# Fitting an antibody to a Mor family protein

Helices studded with alanines, joined by a short loop, pose an awkward chemical problem. Small side chains offer little to grip, and the greasy patches lie among arginines and polar backbone groups. Such is this site on a Mor transcription activator family protein from Rhodanobacteraceae.

The target sequence, possibly a single domain: MGKPATRIPELIRDWKEIAAEALVDAGMPQERAQEVALQVVRRLCEAYAGQQFYMPVWLSMRITERDRKIAAEVAAGRSPDAVAKAYSLHLTTIYAICRRVAAAELAERQQTLFADD

The starting antibody Fv: VH: DVQLQESGPSLVKPSQTLSLTCSVTGDSVTSNYWSWIRKFPGNRLEYMGYVDPKGDTFYNPSLKSRISITRDTSKNQYYLDLNSVTTEDTATYYCANGALEYWGQGTLVTVSA VL: DIVLTQSPATLSVTPGNSVSLSCRASQSVEMFLHWYQQKSHESPRLLIKYTKYLESGIPSRFSGSGSGTDFTLSINSVETEDFGMYFCQQSLKSNRTFGGGTKLEIK

Numbering runs sequentially along each chain. All structures and binding effects here are computed, not measured, and may be mistaken.

## Round 1: Heavy-chain Tyr33 to Phe

Tyr33, in CDR-H1, rests against target Ala76. Removing its hydroxyl has a positive predicted effect, and this design becomes the current lead. Phe33 touches target Ala76, Gly77 and Arg78, perhaps because a less polar ring settles more easily against the loop.

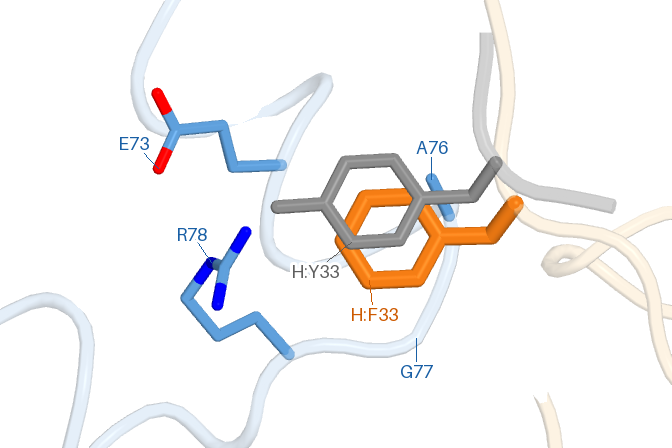
Heavy-chain Tyr33 to Phe near target Ala76, Gly77 and Arg78, with the old side chain gray, the new one orange and the target blue. Only one of the repeated predictions is pictured each time, with dashes for its possible hydrogen bonds; the discussion ignores those that don't recur across predictions.

## Round 2: Light-chain Phe32 to His

Phe32, in CDR-L1, sits among target Val74, Pro80, Tyr95 and Cys98. With histidine, the design falls far behind in the prediction. No reliable binding pose emerges; a smaller, polar ring probably suits this hydrophobic cluster poorly.

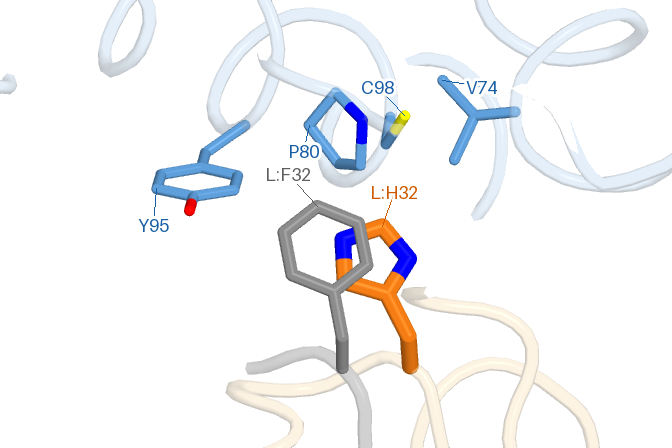
Light-chain Phe32 to His beside target Val74, Pro80, Tyr95 and Cys98.

## Round 3: Light-chain Glu30 to Ile and Ser56 to Thr

Glu30 leans on target Tyr95, while Ser56, in CDR-L2, grazes target Arg109. The modelled interaction gets weaker. The antibody shifts: Ile30 meets target Leu91 and Thr92, and Thr56 finds no lasting partner. New contacts may not repay light-chain Met31's loss of target Cys98 and Arg99.

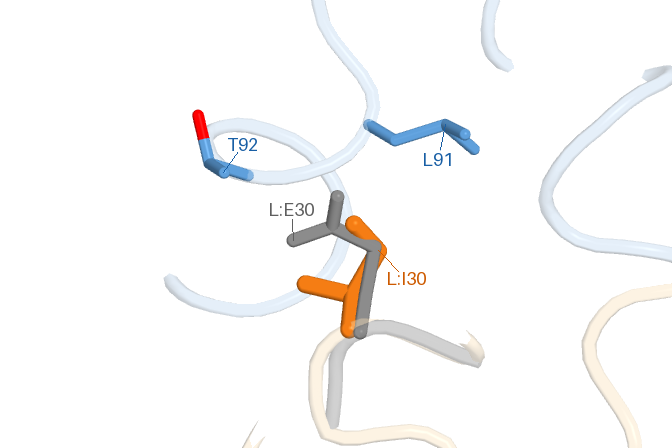
Light-chain Glu30 to Ile near target Leu91 and Thr92, with the old binder overlaid on the new pose.

## Round 4: Light-chain Tyr50 to Lys

This CDR-L2 tyrosine lies against target Ala102. The lysine variant is much less likely to bind, by the model. It has no convincing pose, and a flexible, charged side chain is plausibly a poor cover for this nonpolar spot.

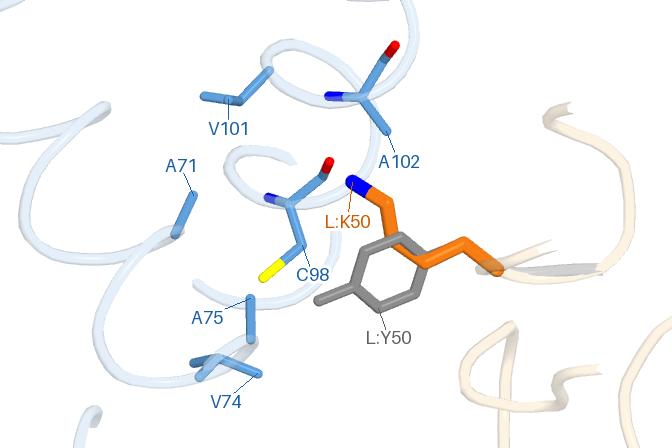
Light-chain Tyr50 to Lys, overlaid on the earlier pose near target Cys98, Val101 and Ala102.

## Round 5: Light-chain Met31 to Phe, Ser94 to Asp and Arg96 to Lys

Met31 contacts target Tyr95, Cys98 and Arg99. In the current lead, Ser94 and Arg96 of CDR-L3 only brush the target around Gly77. Together, the mutations are expected to enhance affinity, and all three carry forward.

Phe31 keeps methionine's partners, while Asp94 and Lys96 hydrogen-bond to the backbone of target Ser79 and Gly77, respectively. Both the broad ring and the polar bonds could help, but this round cannot separate them.

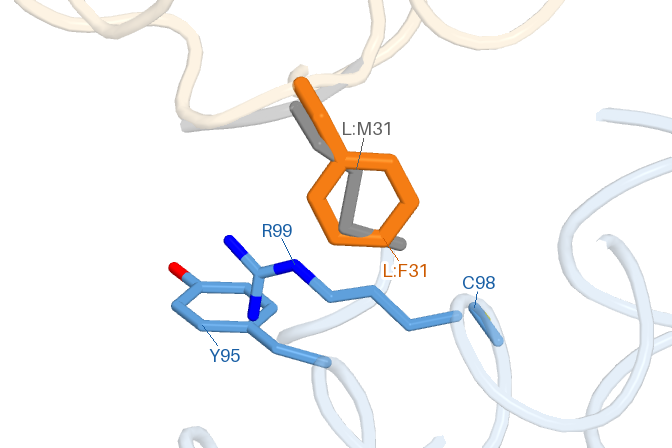
Light-chain Met31 to Phe against target Tyr95, Cys98 and Arg99.

## Round 6: Light-chain Phe32 to Trp, Tyr53 to Ala and Ser56 to Gln

Phe32 occupies its hydrophobic cluster, Tyr53 spans target Ala102, Ala103 and Leu106, and Ser56 skims target Arg109. The predicted effect is strongly negative.

The pose moves, Trp32 trades target Cys98 for Ile94, and neither Ala53 nor Gln56 holds a contact. Extra bulk in the cluster or the loss of the tyrosine ring could be responsible.

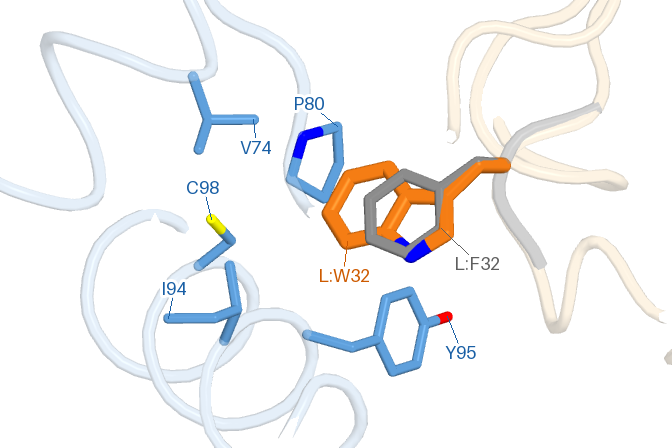
Light-chain Phe32 to Trp near target Val74, Pro80, Ile94 and Tyr95, with the old binder overlaid on the new pose.

## Round 7: Light-chain Phe31 to Leu

Phe31 covers target Tyr95, Cys98 and Arg99. Leucine comes out behind in the prediction. It misses target Cys98, and light-chain Leu92 loses target Tyr95, suggesting that greasiness alone cannot replace the ring's shape.

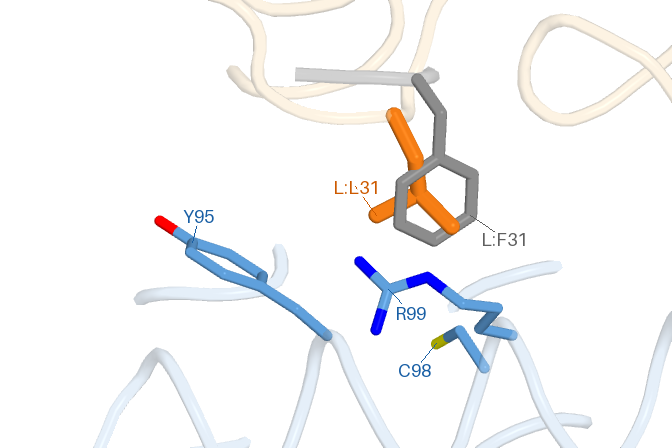
Light-chain Phe31 to Leu beside target Tyr95, Cys98 and Arg99.

## Round 8: Light-chain Asp94 to Thr

Asp94 hydrogen-bonds to the backbone of target Ser79. Threonine is expected to reduce affinity. It still bonds to that serine, and light-chain Lys93 gains a salt bridge to target Asp81, but light-chain Lys96 stops packing against target Gly77. The carboxylate may position CDR-L3 better.

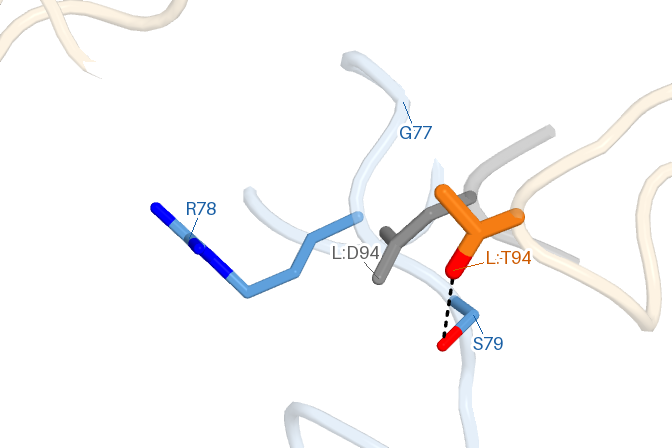
Light-chain Asp94 to Thr near target Gly77, Arg78 and Ser79.

## Round 9: Heavy-chain Gly98 to Ser

Gly98, in CDR-H3, makes only glancing contact with target Ala75, Ala76 and Gly77. With serine, the modelled interaction weakens. The new side chain adds no firm contact, and heavy-chain Phe33 loses target Gly77, so space may be tight.

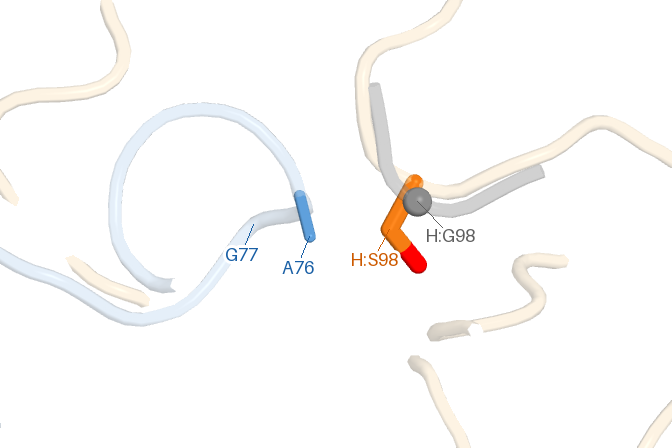
Heavy-chain Gly98 to Ser near target Ala76 and Gly77.

## Round 10: Light-chain Phe31 to Ser

Serine replaces the ring lying across target Tyr95, Cys98 and Arg99. By the model, binding becomes far less likely. No dependable pose is found, presumably because a small polar group leaves that surface uncovered.

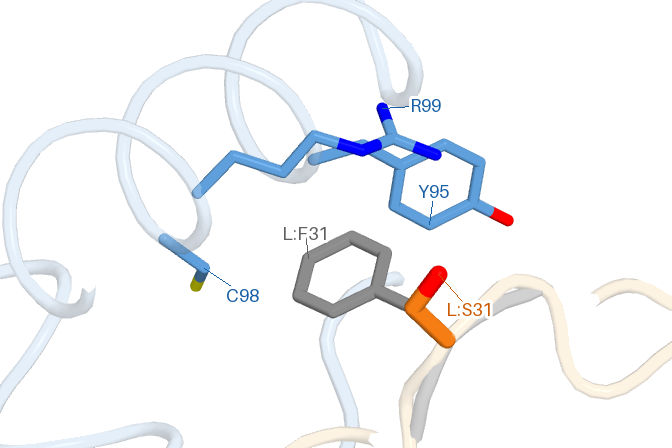
Light-chain Phe31 to Ser, overlaid on the earlier pose by target Tyr95, Cys98 and Arg99.

## Round 11: Heavy-chain Phe33 to Ser and Tyr50 to Arg, light-chain Tyr50 to Gly

Heavy-chain Phe33 lies along target Ala76 to Arg78, heavy-chain Tyr50 grazes target Gly77 and Arg78, and light-chain Tyr50 covers target Ala102. This combination lands far behind in the prediction. It yields no credible pose, and with three rings gone at once, no single loss can be blamed.

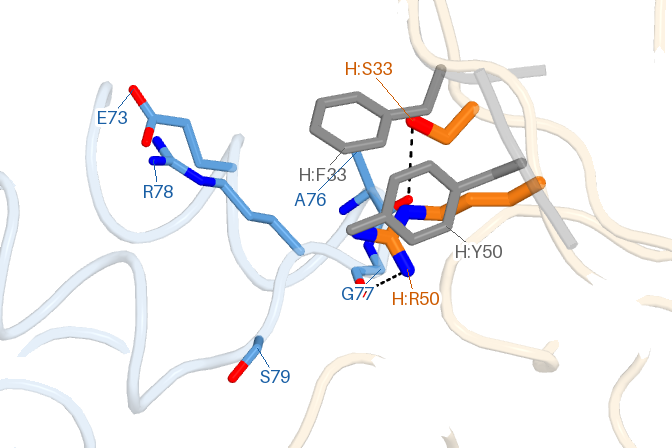
Heavy-chain Phe33 to Ser and Tyr50 to Arg near target Ala76, Gly77 and Arg78.

## Round 12: Light-chain Phe31 to Met and Asp94 to Thr

Phe31 touches target Tyr95, Cys98 and Arg99, and Asp94 holds target Ser79. The pair is expected to reduce affinity sharply.

Both replacements keep those partners, but light-chain Tyr53 loses target Leu106, and light-chain Lys96 no longer packs against target Gly77. Threonine alone costs less, which suggests that a rigid ring serves position 31 better than flexible methionine.

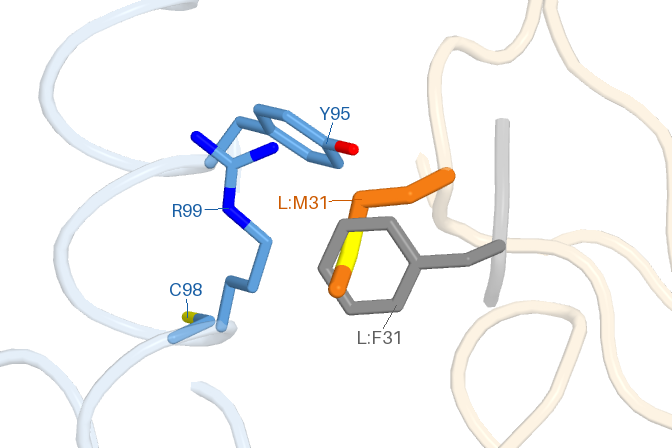
Light-chain Phe31 to Met against target Tyr95, Cys98 and Arg99.

## Round 13: Heavy-chain Gly98 to Leu and light-chain Tyr50 to Arg

Gly98 skirts target Ala75 to Gly77, and Tyr50 rests on target Ala102. The modelled interaction gets much weaker, with no trustworthy pose. Either mutation could be responsible, since they echo the added bulk of round 9 and the added charge of round 4.

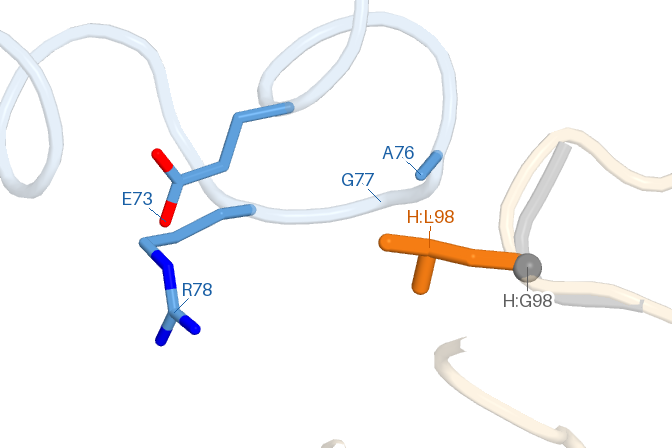
Heavy-chain Gly98 to Leu, overlaid on the earlier pose near target Ala76, Gly77 and Arg78.

## Round 14: Light-chain Phe31 to Ala and Ser56 to Asp

Phe31 spans target Tyr95, Cys98 and Arg99, while Ser56 just reaches target Arg109. The predicted effect is heavily negative, and no clear pose emerges. Losing the ring could suffice, as in round 10, though the aspartate's share is unknown.

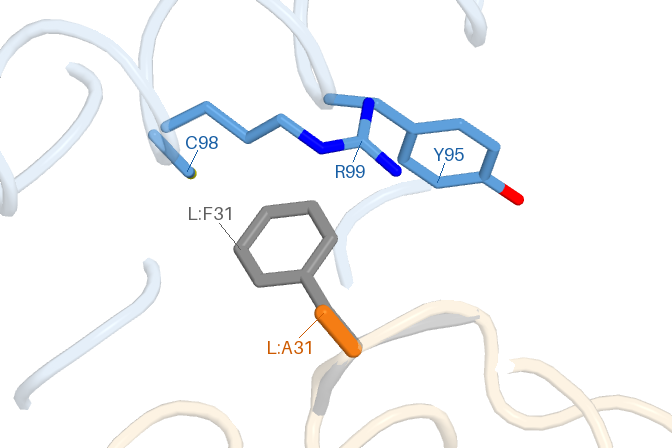
Light-chain Phe31 to Ala, overlaid on the earlier pose by target Tyr95, Cys98 and Arg99.

## Round 15: Heavy-chain Ala99 to Val

Ala99, in CDR-H3, forms a backbone-to-backbone hydrogen bond with target Ala76. Valine makes binding much less likely, by the model. The bond survives and a contact with target Ala75 appears, so the contacts do not explain the drop. A branched side chain might strain CDR-H3.

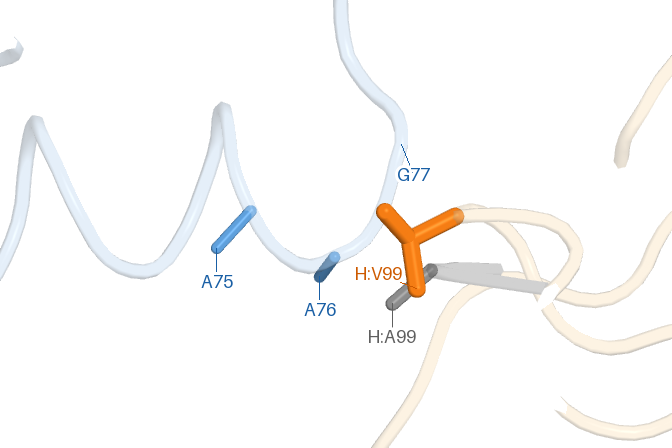
Heavy-chain Ala99 to Val near target Ala75, Ala76 and Gly77.

## Round 16: Heavy-chain Ala99 to Gly and light-chain Leu92 to Met

Ala99 bonds to the backbone of target Ala76, and Leu92, in CDR-L3, touches target Pro80 and Tyr95. The pair comes out ahead in the prediction and becomes the current lead.

Gly99 keeps the bond, while Met92 contacts only target Tyr95, so the contacts reveal no obvious gain. Glycine may ease a close approach, but neither mutation is tested alone.

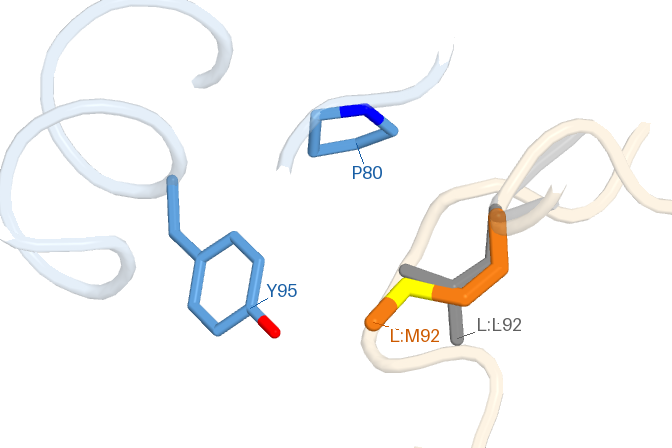
Light-chain Leu92 to Met near target Pro80 and Tyr95.

## What this target wants

The best design comes from round 16: VH: DVQLQESGPSLVKPSQTLSLTCSVTGDSVTSNFWSWIRKFPGNRLEYMGYVDPKGDTFYNPSLKSRISITRDTSKNQYYLDLNSVTTEDTATYYCANGGLEYWGQGTLVTVSA VL: DIVLTQSPATLSVTPGNSVSLSCRASQSVEFFLHWYQQKSHESPRLLIKYTKYLESGIPSRFSGSGSGTDFTLSINSVETEDFGMYFCQQSMKDNKTFGGGTKLEIK

It carries heavy-chain Phe33 and Gly99 with light-chain Phe31, Met92, Asp94 and Lys96. It finishes far ahead of the start in the prediction, with a moderately confident interface.

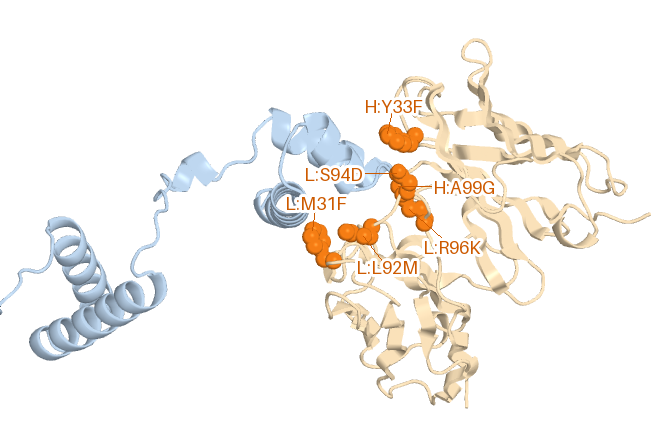
The final complex, with the target pale blue, the binder pale orange and side chains that differ from the start as orange spheres.

On the target's helices, the predictions favor aromatic cover: light-chain Phe31 and Phe32 around target Tyr95 and Cys98, and light-chain Tyr50 and, less certainly, Tyr53 around target Ala102.

Around the target's loop, they favor heavy-chain Phe33 and small residues at heavy-chain positions 98 and 99. Light-chain Asp94 and Lys96 supply hydrogen bonds to the target backbone, though lysine's benefit is never isolated.

The predictions argue against shrinking the light-chain rings, replacing them with polar or charged groups, or adding bulk to CDR-H3 where it meets the target.